# Changing an antibody Fv against a Myxococcales acyl-CoA dehydrogenase

Target, acyl-CoA dehydrogenase from a Myxococcales bacterium (possibly a single domain): MSSEHDISPLARRCERLADDLLIIASESPALDAPPQVVALYGKLREAVAERTGEAPLFAVPRFGAGGGGTYGELALFAGQLAEVSATHAPG

Starting Fv, numbered sequentially along each chain: VH: QVQLVQSGAEVKKPGASVKLSCKASGFTKRIRIISWVRQAPGQGLEWMGEIRLHTGKANYAQKFQGRVTITADTSTSTAYMELSSLRSEDTAVYYCAREPTLFEYEQIENFPAYFDSWGQGTLVTVSS VL: DIQMTQSPSSLSASVGDKVTITCHASQGIDDDLAWYQQKPGKAPKPLIYAADNLESGVPSRFSGGGSGADYTLTISSLQPEDFATYYCQQSYSSSYTFGQGTKVEIK

Here is the predicted structure of the unmutated complex.
Amino acid sequence: MSSEHDISPLARRCERLADDLLIIASESPALDAPPQVVALYGKLREAVAERTGEAPLFAVPRFGAGGGGTYGELALFAGQLAEVSATHAPG
Amino acid sequence: QVQLVQSGAEVKKPGASVKLSCKASGFTKRIRIISWVRQAPGQGLEWMGEIRLHTGKANYAQKFQGRVTITADTSTSTAYMELSSLRSEDTAVYYCAREPTLFEYEQIENFPAYFDSWGQGTLVTVSS
Amino acid sequence: DIQMTQSPSSLSASVGDKVTITCHASQGIDDDLAWYQQKPGKAPKPLIYAADNLESGVPSRFSGGGSGADYTLTISSLQPEDFATYYCQQSYSSSYTFGQGTKVEIK
């Protein structure tokens, strides 16, 4: 059980991705994110889903092969991913 | 390319407070988190806390909780650290440091938190 | 807090020697481990991040290894400019901690 100021490593990784994406999205929200950024989002989403199941992630999409997202979209969804990870991830 | 320039040395008496500054330049919109790390003479490095520049949210090491306040002014890209109730054992060089953003990695499969840029350090001497 | 213990605390070595410094964490840290070099009067300089990734501009004689709770920094052939103090640092928890340091001195 984590302390109140010590979130899980997975939740922290999601927060850091969201923070970095927000920097870019504040200037270029409609710009398509590079494939490696989309892939990192996907890896973290799957890691969260393994811990929480899919139900808490109903509004947090996958961006599959051939699909991508803008920086604005990924920033939003990475933030939601971080929130789910922090609140639904007993380890 | 990010440079962190710190305020000058301070001499303080026990019981006083000190407030240090750390101004970022270069690609300042790419600075997400600034940490403060101190080092007493002849001793190791000690992380004090961090601030997220976008939100103003700070997180402190338990040892310093209640004595340290870390703030930021995003309009000037400057972080501040204030340490109160100074004692002689607070004599140290105080560094600010930043973590890289995902744009600065060749491979972004993992998001390591480490300090790729450090300020020059500020000596704070606490003596009677 | 996660305690980081370095071994040895100091060592003496000659130019050309292979040097290995170890860092033990009080729990597993999933490769969230960095190494820094510090010379007197200077800020620390990053060497290795994420346990085994070499920071840009750092000579290839530096390498990192290990996993779980136990990590190493290796200097394959010590050079005159490598005499310094080395620190490990974990970033696994939200409260970062450093090892106590390892001073590498000229023999």

All structures and binding outcomes here were computed, and none was measured.

## VH H54R/T101I

In the VH H54R/T101I variant, the predicted interaction with the target was strengthened. In CDR-H2, H54 had only grazed target D19, whereas arginine formed a salt bridge with it. In CDR-H3, T101 had brushed target D20, and isoleucine packed against D20 and I23. VH Y105 also gained a hydrogen bond to target R16.

Either the complementary charge or the added nonpolar surface could have helped, but they arrived together and could not be credited separately. This variant became the template.

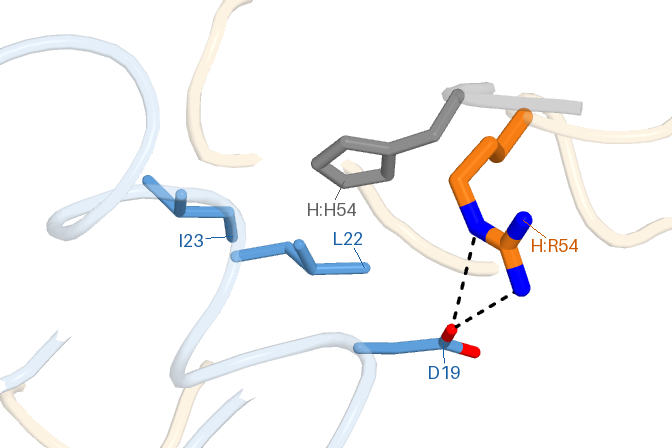
VH H54R near target D19, L22 and I23, with the old side chain in gray, the new one in orange and target residues in blue. Each close-up shows one of several predicted models, with close polar atoms joined by dashes; the text counts only contacts that most of the models share.

## VH F111Y

Under VH F111Y, the predicted affinity moved upward. This CDR-H3 phenylalanine had packed against target R16, L17 and L40, with its backbone hydrogen-bonded to R16. Tyrosine kept all of that and added hydrogen bonds to target D20 and the R16 backbone.

The site seemed to suit a ring with a polar tip, enough to outweigh the loss of the VH E99 salt bridge and VH Y105 hydrogen bond to target R16. The change joined the template.

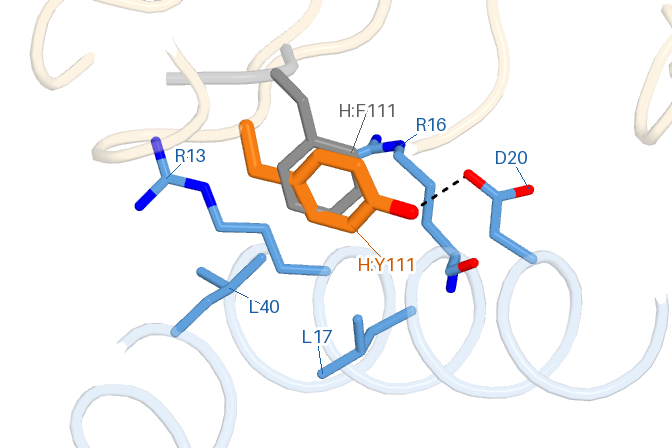
VH F111Y among target R13, R16, L17, D20 and L40.

## VH I31V/Y105F

Upon VH I31V/Y105F, the complex was predicted to form far less readily. I31 in CDR-H1 had only skimmed target I23, and Y105 in CDR-H3 had skimmed R16. Neither replacement kept a steady contact. Meanwhile, VH L102 lost its packing on target I24, and VH R52 came close to the like charge of target R12.

Such faint original contacts hardly explained so large a drop, and neither change could be singled out. The template was kept.

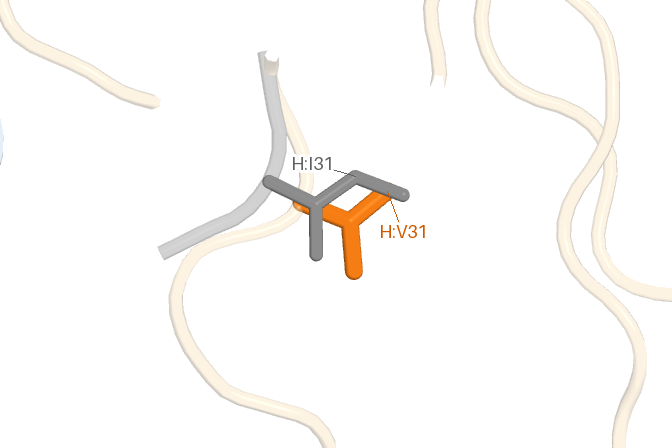
VH I31V, with no target residue near enough to draw.

## VL Y92F

In the VL Y92F variant, the modelled interaction was preserved. Both rings packed against target P9 from CDR-L3, suggesting that the hydroxyl contributed little. Elsewhere, VH Y111 traded its hydrogen bond with target D20 for one with the L17 backbone. The template retained tyrosine.

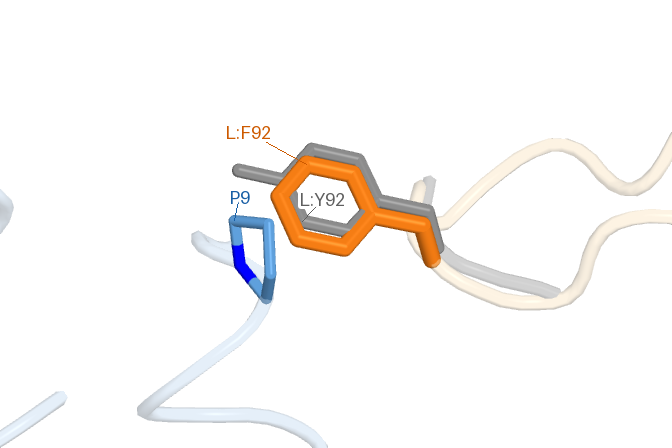
VL Y92F beside target P9.

## VH R52M with VL S93A

Under VH R52M with VL S93A, the computed affinity fell sharply. R52 in CDR-H2 had formed salt bridges with target E15 and D19. Methionine packed against E15, R16 and D19 but offered no charge. In CDR-L3, position 93 stayed at the fringe, with serine grazing target R12 and alanine grazing P9 and R12.

VH K57 picked up a salt bridge to target E15, but VL D30 lost its bridge to target R13. Removing the arginine was the likelier cause of the drop, although the pairing left that unproven. Neither change was kept.

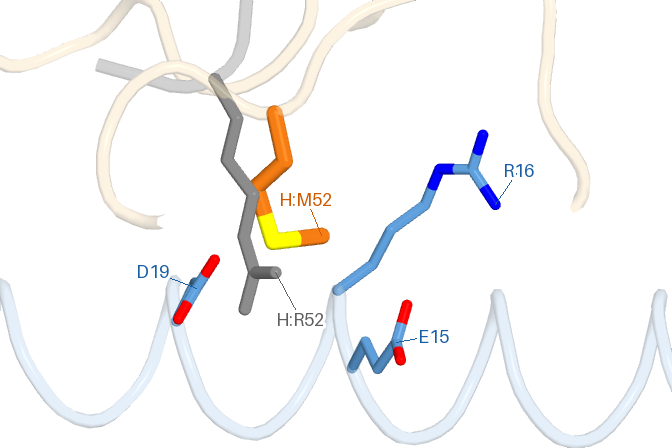
VH R52M near target E15, R16 and D19.

## VH L102I

Upon VH L102I, the complex was predicted to form about as readily. Leucine in CDR-H3 had packed against target D20, I24 and V37 and made a backbone hydrogen bond to D20. Isoleucine kept everything except the I24 contact, so a similarly sized hydrophobic side chain appeared sufficient. Leucine stayed in the template.

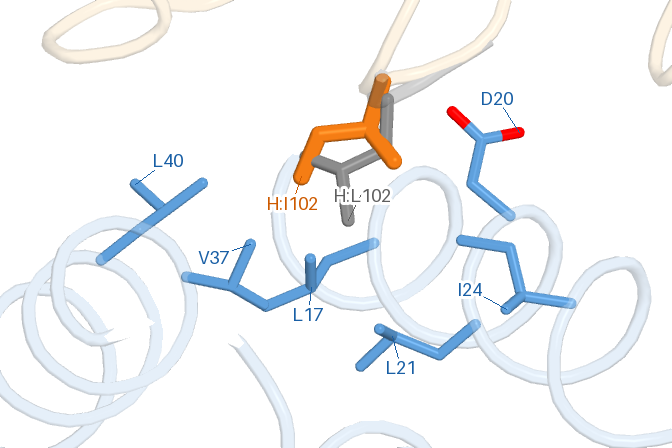
VH L102I among target L17, D20, L21, I24, V37 and L40.

## VH R52I

In the VH R52I variant, the predicted interaction was greatly weakened. The salt bridges to target E15 and D19 disappeared, and isoleucine made only glancing contact with D19. New bonds from VH E99 and Y105 to target R16 did not compensate.

This time position 52 had changed alone. Together with the methionine variant, it suggested that this acidic patch needed a positive partner that nonpolar packing could not replace. The template kept arginine.

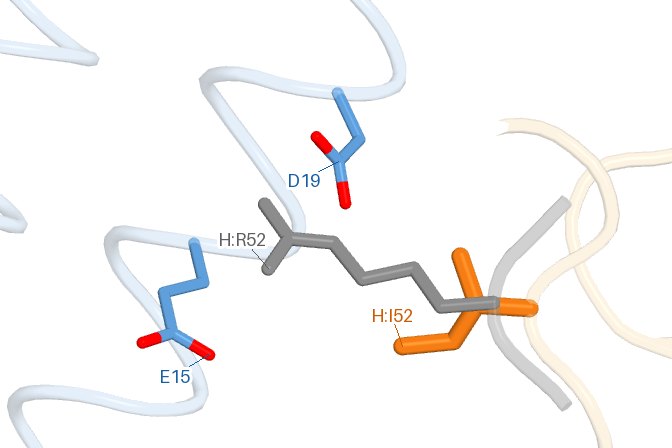
VH R52I beside target E15 and D19.

## VH Y111V

Under VH Y111V, the expected affinity dropped steeply. Valine retained the backbone hydrogen bond and packing with target R16, but lost the packing on L17 and L40 and the hydrogen bonds tyrosine had added. VH I108 also lost contact with target V37, and VH L102 with I24.

Valine was probably too short to fill a space that both aromatic residues had spanned. The template was unchanged.

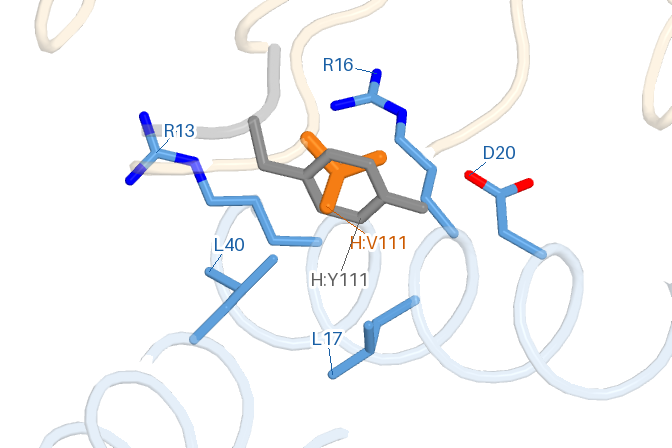
VH Y111V with target R13, R16, L17, D20 and L40.

## VH P112L

Upon VH P112L, the complex was predicted to form more readily. In the template, this CDR-H3 proline only brushed target R16. Leucine instead packed against target R13, although the backbone hydrogen bonds from VH Y111 to target R16 and VH E109 to target K43 were lost.

Leucine can lie along the hydrocarbon stem of an arginine, and removing proline also frees the backbone, so either effect might have helped. The change was carried into the template.

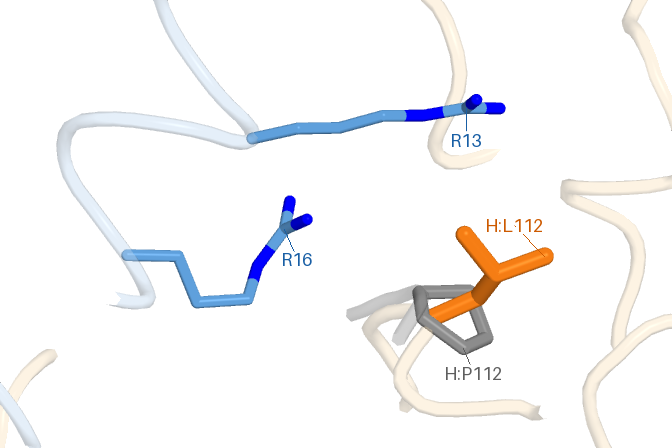
VH P112L near target R13 and R16.

## VH K57R

In the VH K57R variant, the computed interaction held about level. Neither side chain made steady contact with the target from this CDR-H2 position, so exchanging one positive residue for another probably had little to act on. The template kept lysine.

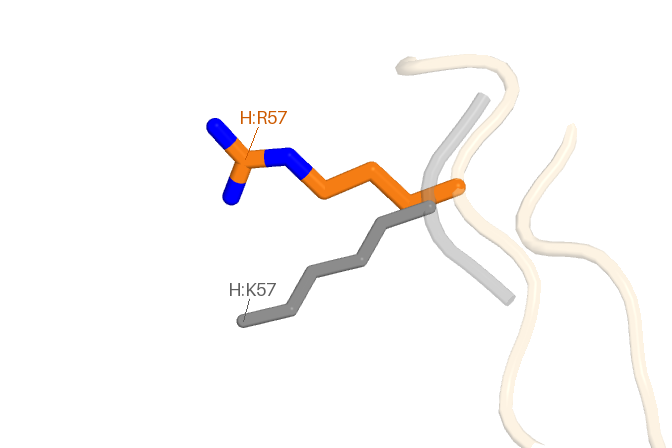
VH K57R, with no target residue within drawing range.

## VH I33S/I108P

Under VH I33S/I108P, the predicted affinity hardly moved. Position 33 in CDR-H1 had no stable target contact before or after. In CDR-H3, I108 had packed against target Q36 and V37, while proline reached only Q36. That contact with V37 seemed dispensable, at least in this pairing. Neither change was adopted.

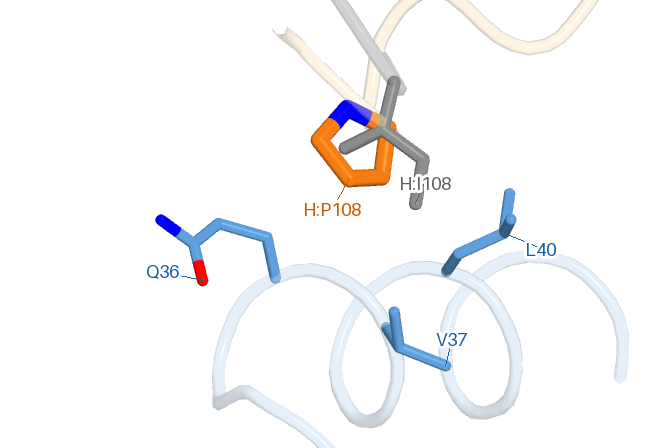
VH I108P beside target Q36, V37 and L40.

## VH R54K

Upon VH R54K, the modelled complex formed about as readily. Lysine reproduced arginine's salt bridge with target D19 and its packing on L22. A long, positively charged side chain of either kind appeared to serve. Arginine remained in the template.

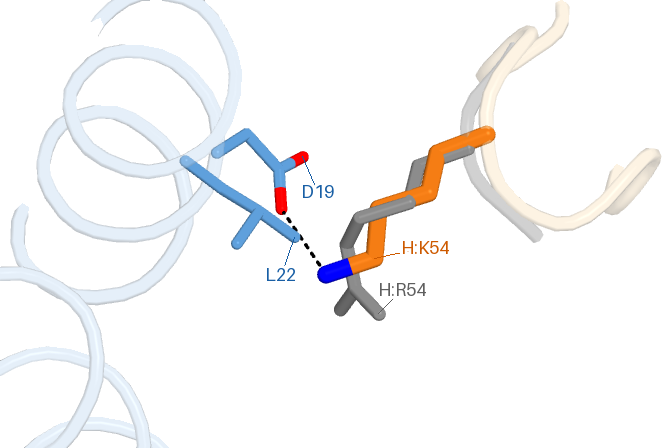
VH R54K near target D19 and L22.

## VH A113N

In the VH A113N variant, the predicted interaction was weakened. Alanine in CDR-H3 had packed against target R16, and asparagine kept that contact while adding a hydrogen bond. However, VH E50 lost its salt bridge to target R12, and VH L112 its packing on R13.

The larger side chain may have disturbed its neighbors, costing more than the new bond returned. The template kept alanine.

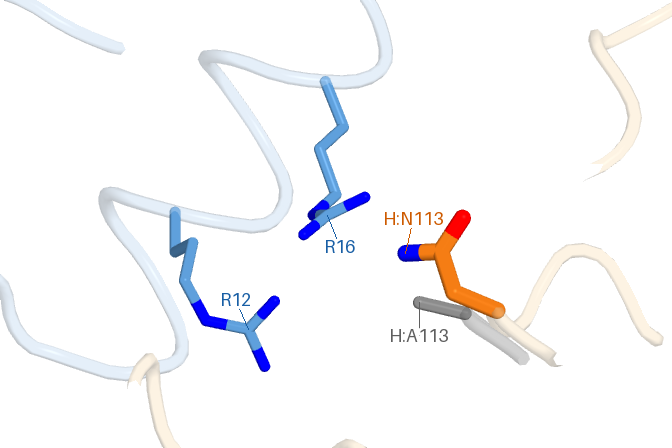
VH A113N near target R12 and R16.

## VH I108T/L112Q

Under VH I108T/L112Q, the expected affinity stayed about the same. Threonine at 108 gave up target V37, but packed against Q36 and L40 and hydrogen-bonded to the Q36 backbone. Glutamine at 112 only grazed target R13, where leucine had packed.

A gain at one site could have offset a loss at the other. Alternatively, the earlier benefit at 112 may have come mostly from removing proline. The template stood.

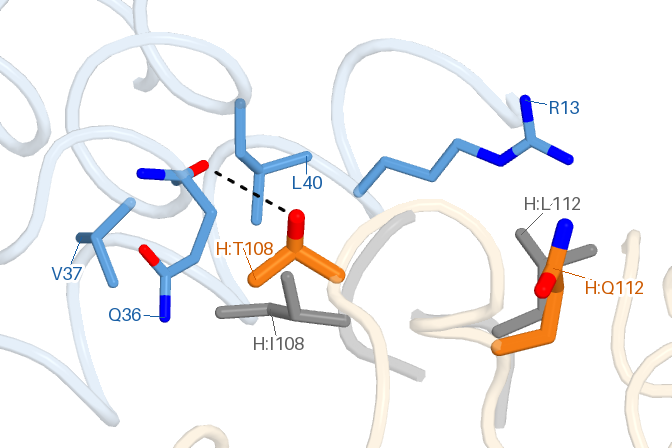
VH I108T/L112Q with target R13, Q36, V37 and L40.

## VH L102K

Upon VH L102K, the complex was predicted to form less readily. In this template, leucine packed against target L17, D20, I24 and V37, with a backbone hydrogen bond to D20. Lysine held no steady contact, the Fv shifted on the target, and VH Y111 lost its packing on target R16.

Since isoleucine had been tolerated, the likely problem was placing a charge against a largely hydrophobic patch, even with target D20 nearby. The change was not kept.

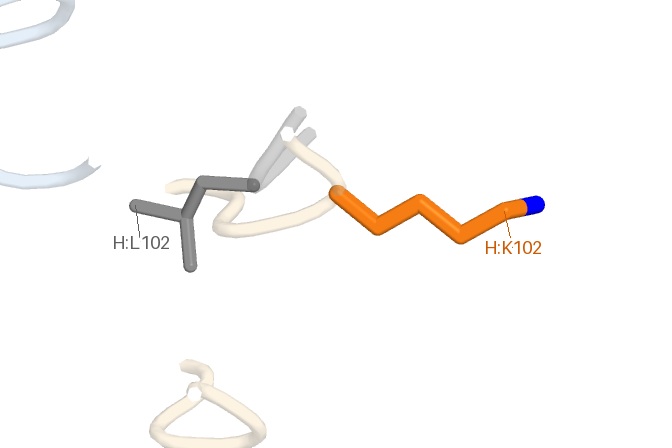
VH L102K, with the old binder superimposed on the new pose and no target residue close enough to draw.

## The final design

The best design carried VH H54R/T101I/F111Y/P112L and an unchanged VL. It was predicted to bind far better than the starting Fv, with a confidently modelled interface.

Final sequence: VH: QVQLVQSGAEVKKPGASVKLSCKASGFTKRIRIISWVRQAPGQGLEWMGEIRLRTGKANYAQKFQGRVTITADTSTSTAYMELSSLRSEDTAVYYCAREPILFEYEQIENYLAYFDSWGQGTLVTVSS VL: DIQMTQSPSSLSASVGDKVTITCHASQGIDDDLAWYQQKPGKAPKPLIYAADNLESGVPSRFSGGGSGADYTLTISSLQPEDFATYYCQQSYSSSYTFGQGTKVEIK

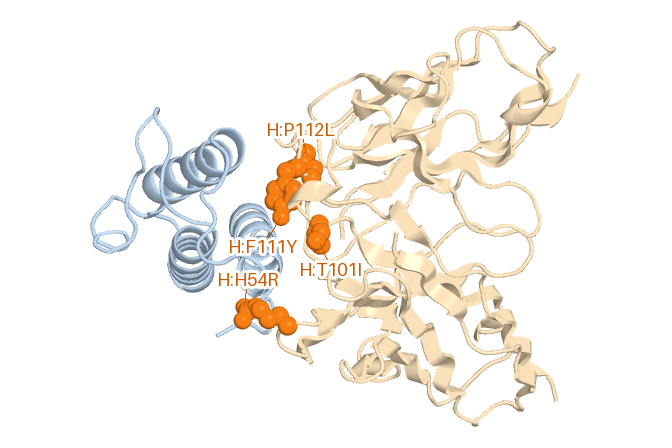
The final complex, with the target in pale blue, the binder in pale orange and side chains that differ from the start as orange spheres.

## What this target wants from a binder

The predictions favor matching the charges along the helix that runs through target R12 to D20. Arginine at VH 52 paired with target E15 and D19, and either arginine or lysine at VH 54 paired with D19. The final model also placed VH R32 against target D20, VH E50 against R12, and VL D30 and D32 against R13, though those positions were never varied.

In CDR-H3, they favor a large aromatic at VH 111, preferably tyrosine, across target R16, L17 and L40. VH 102 suited leucine or isoleucine, and VH 113 suited alanine over asparagine. Leucine beat proline at VH 112, and isoleucine at VH 101 reached target I23, although its own contribution was never isolated. VH 33, 57 and 108 and VL 92 tolerated the replacements tried.

The predictions argue against a nonpolar residue at VH 52, a small one at VH 111, a lysine at VH 102 and the combination VH I31V/Y105F. They also favor judging a new hydrogen bond by what happens to the contacts around it.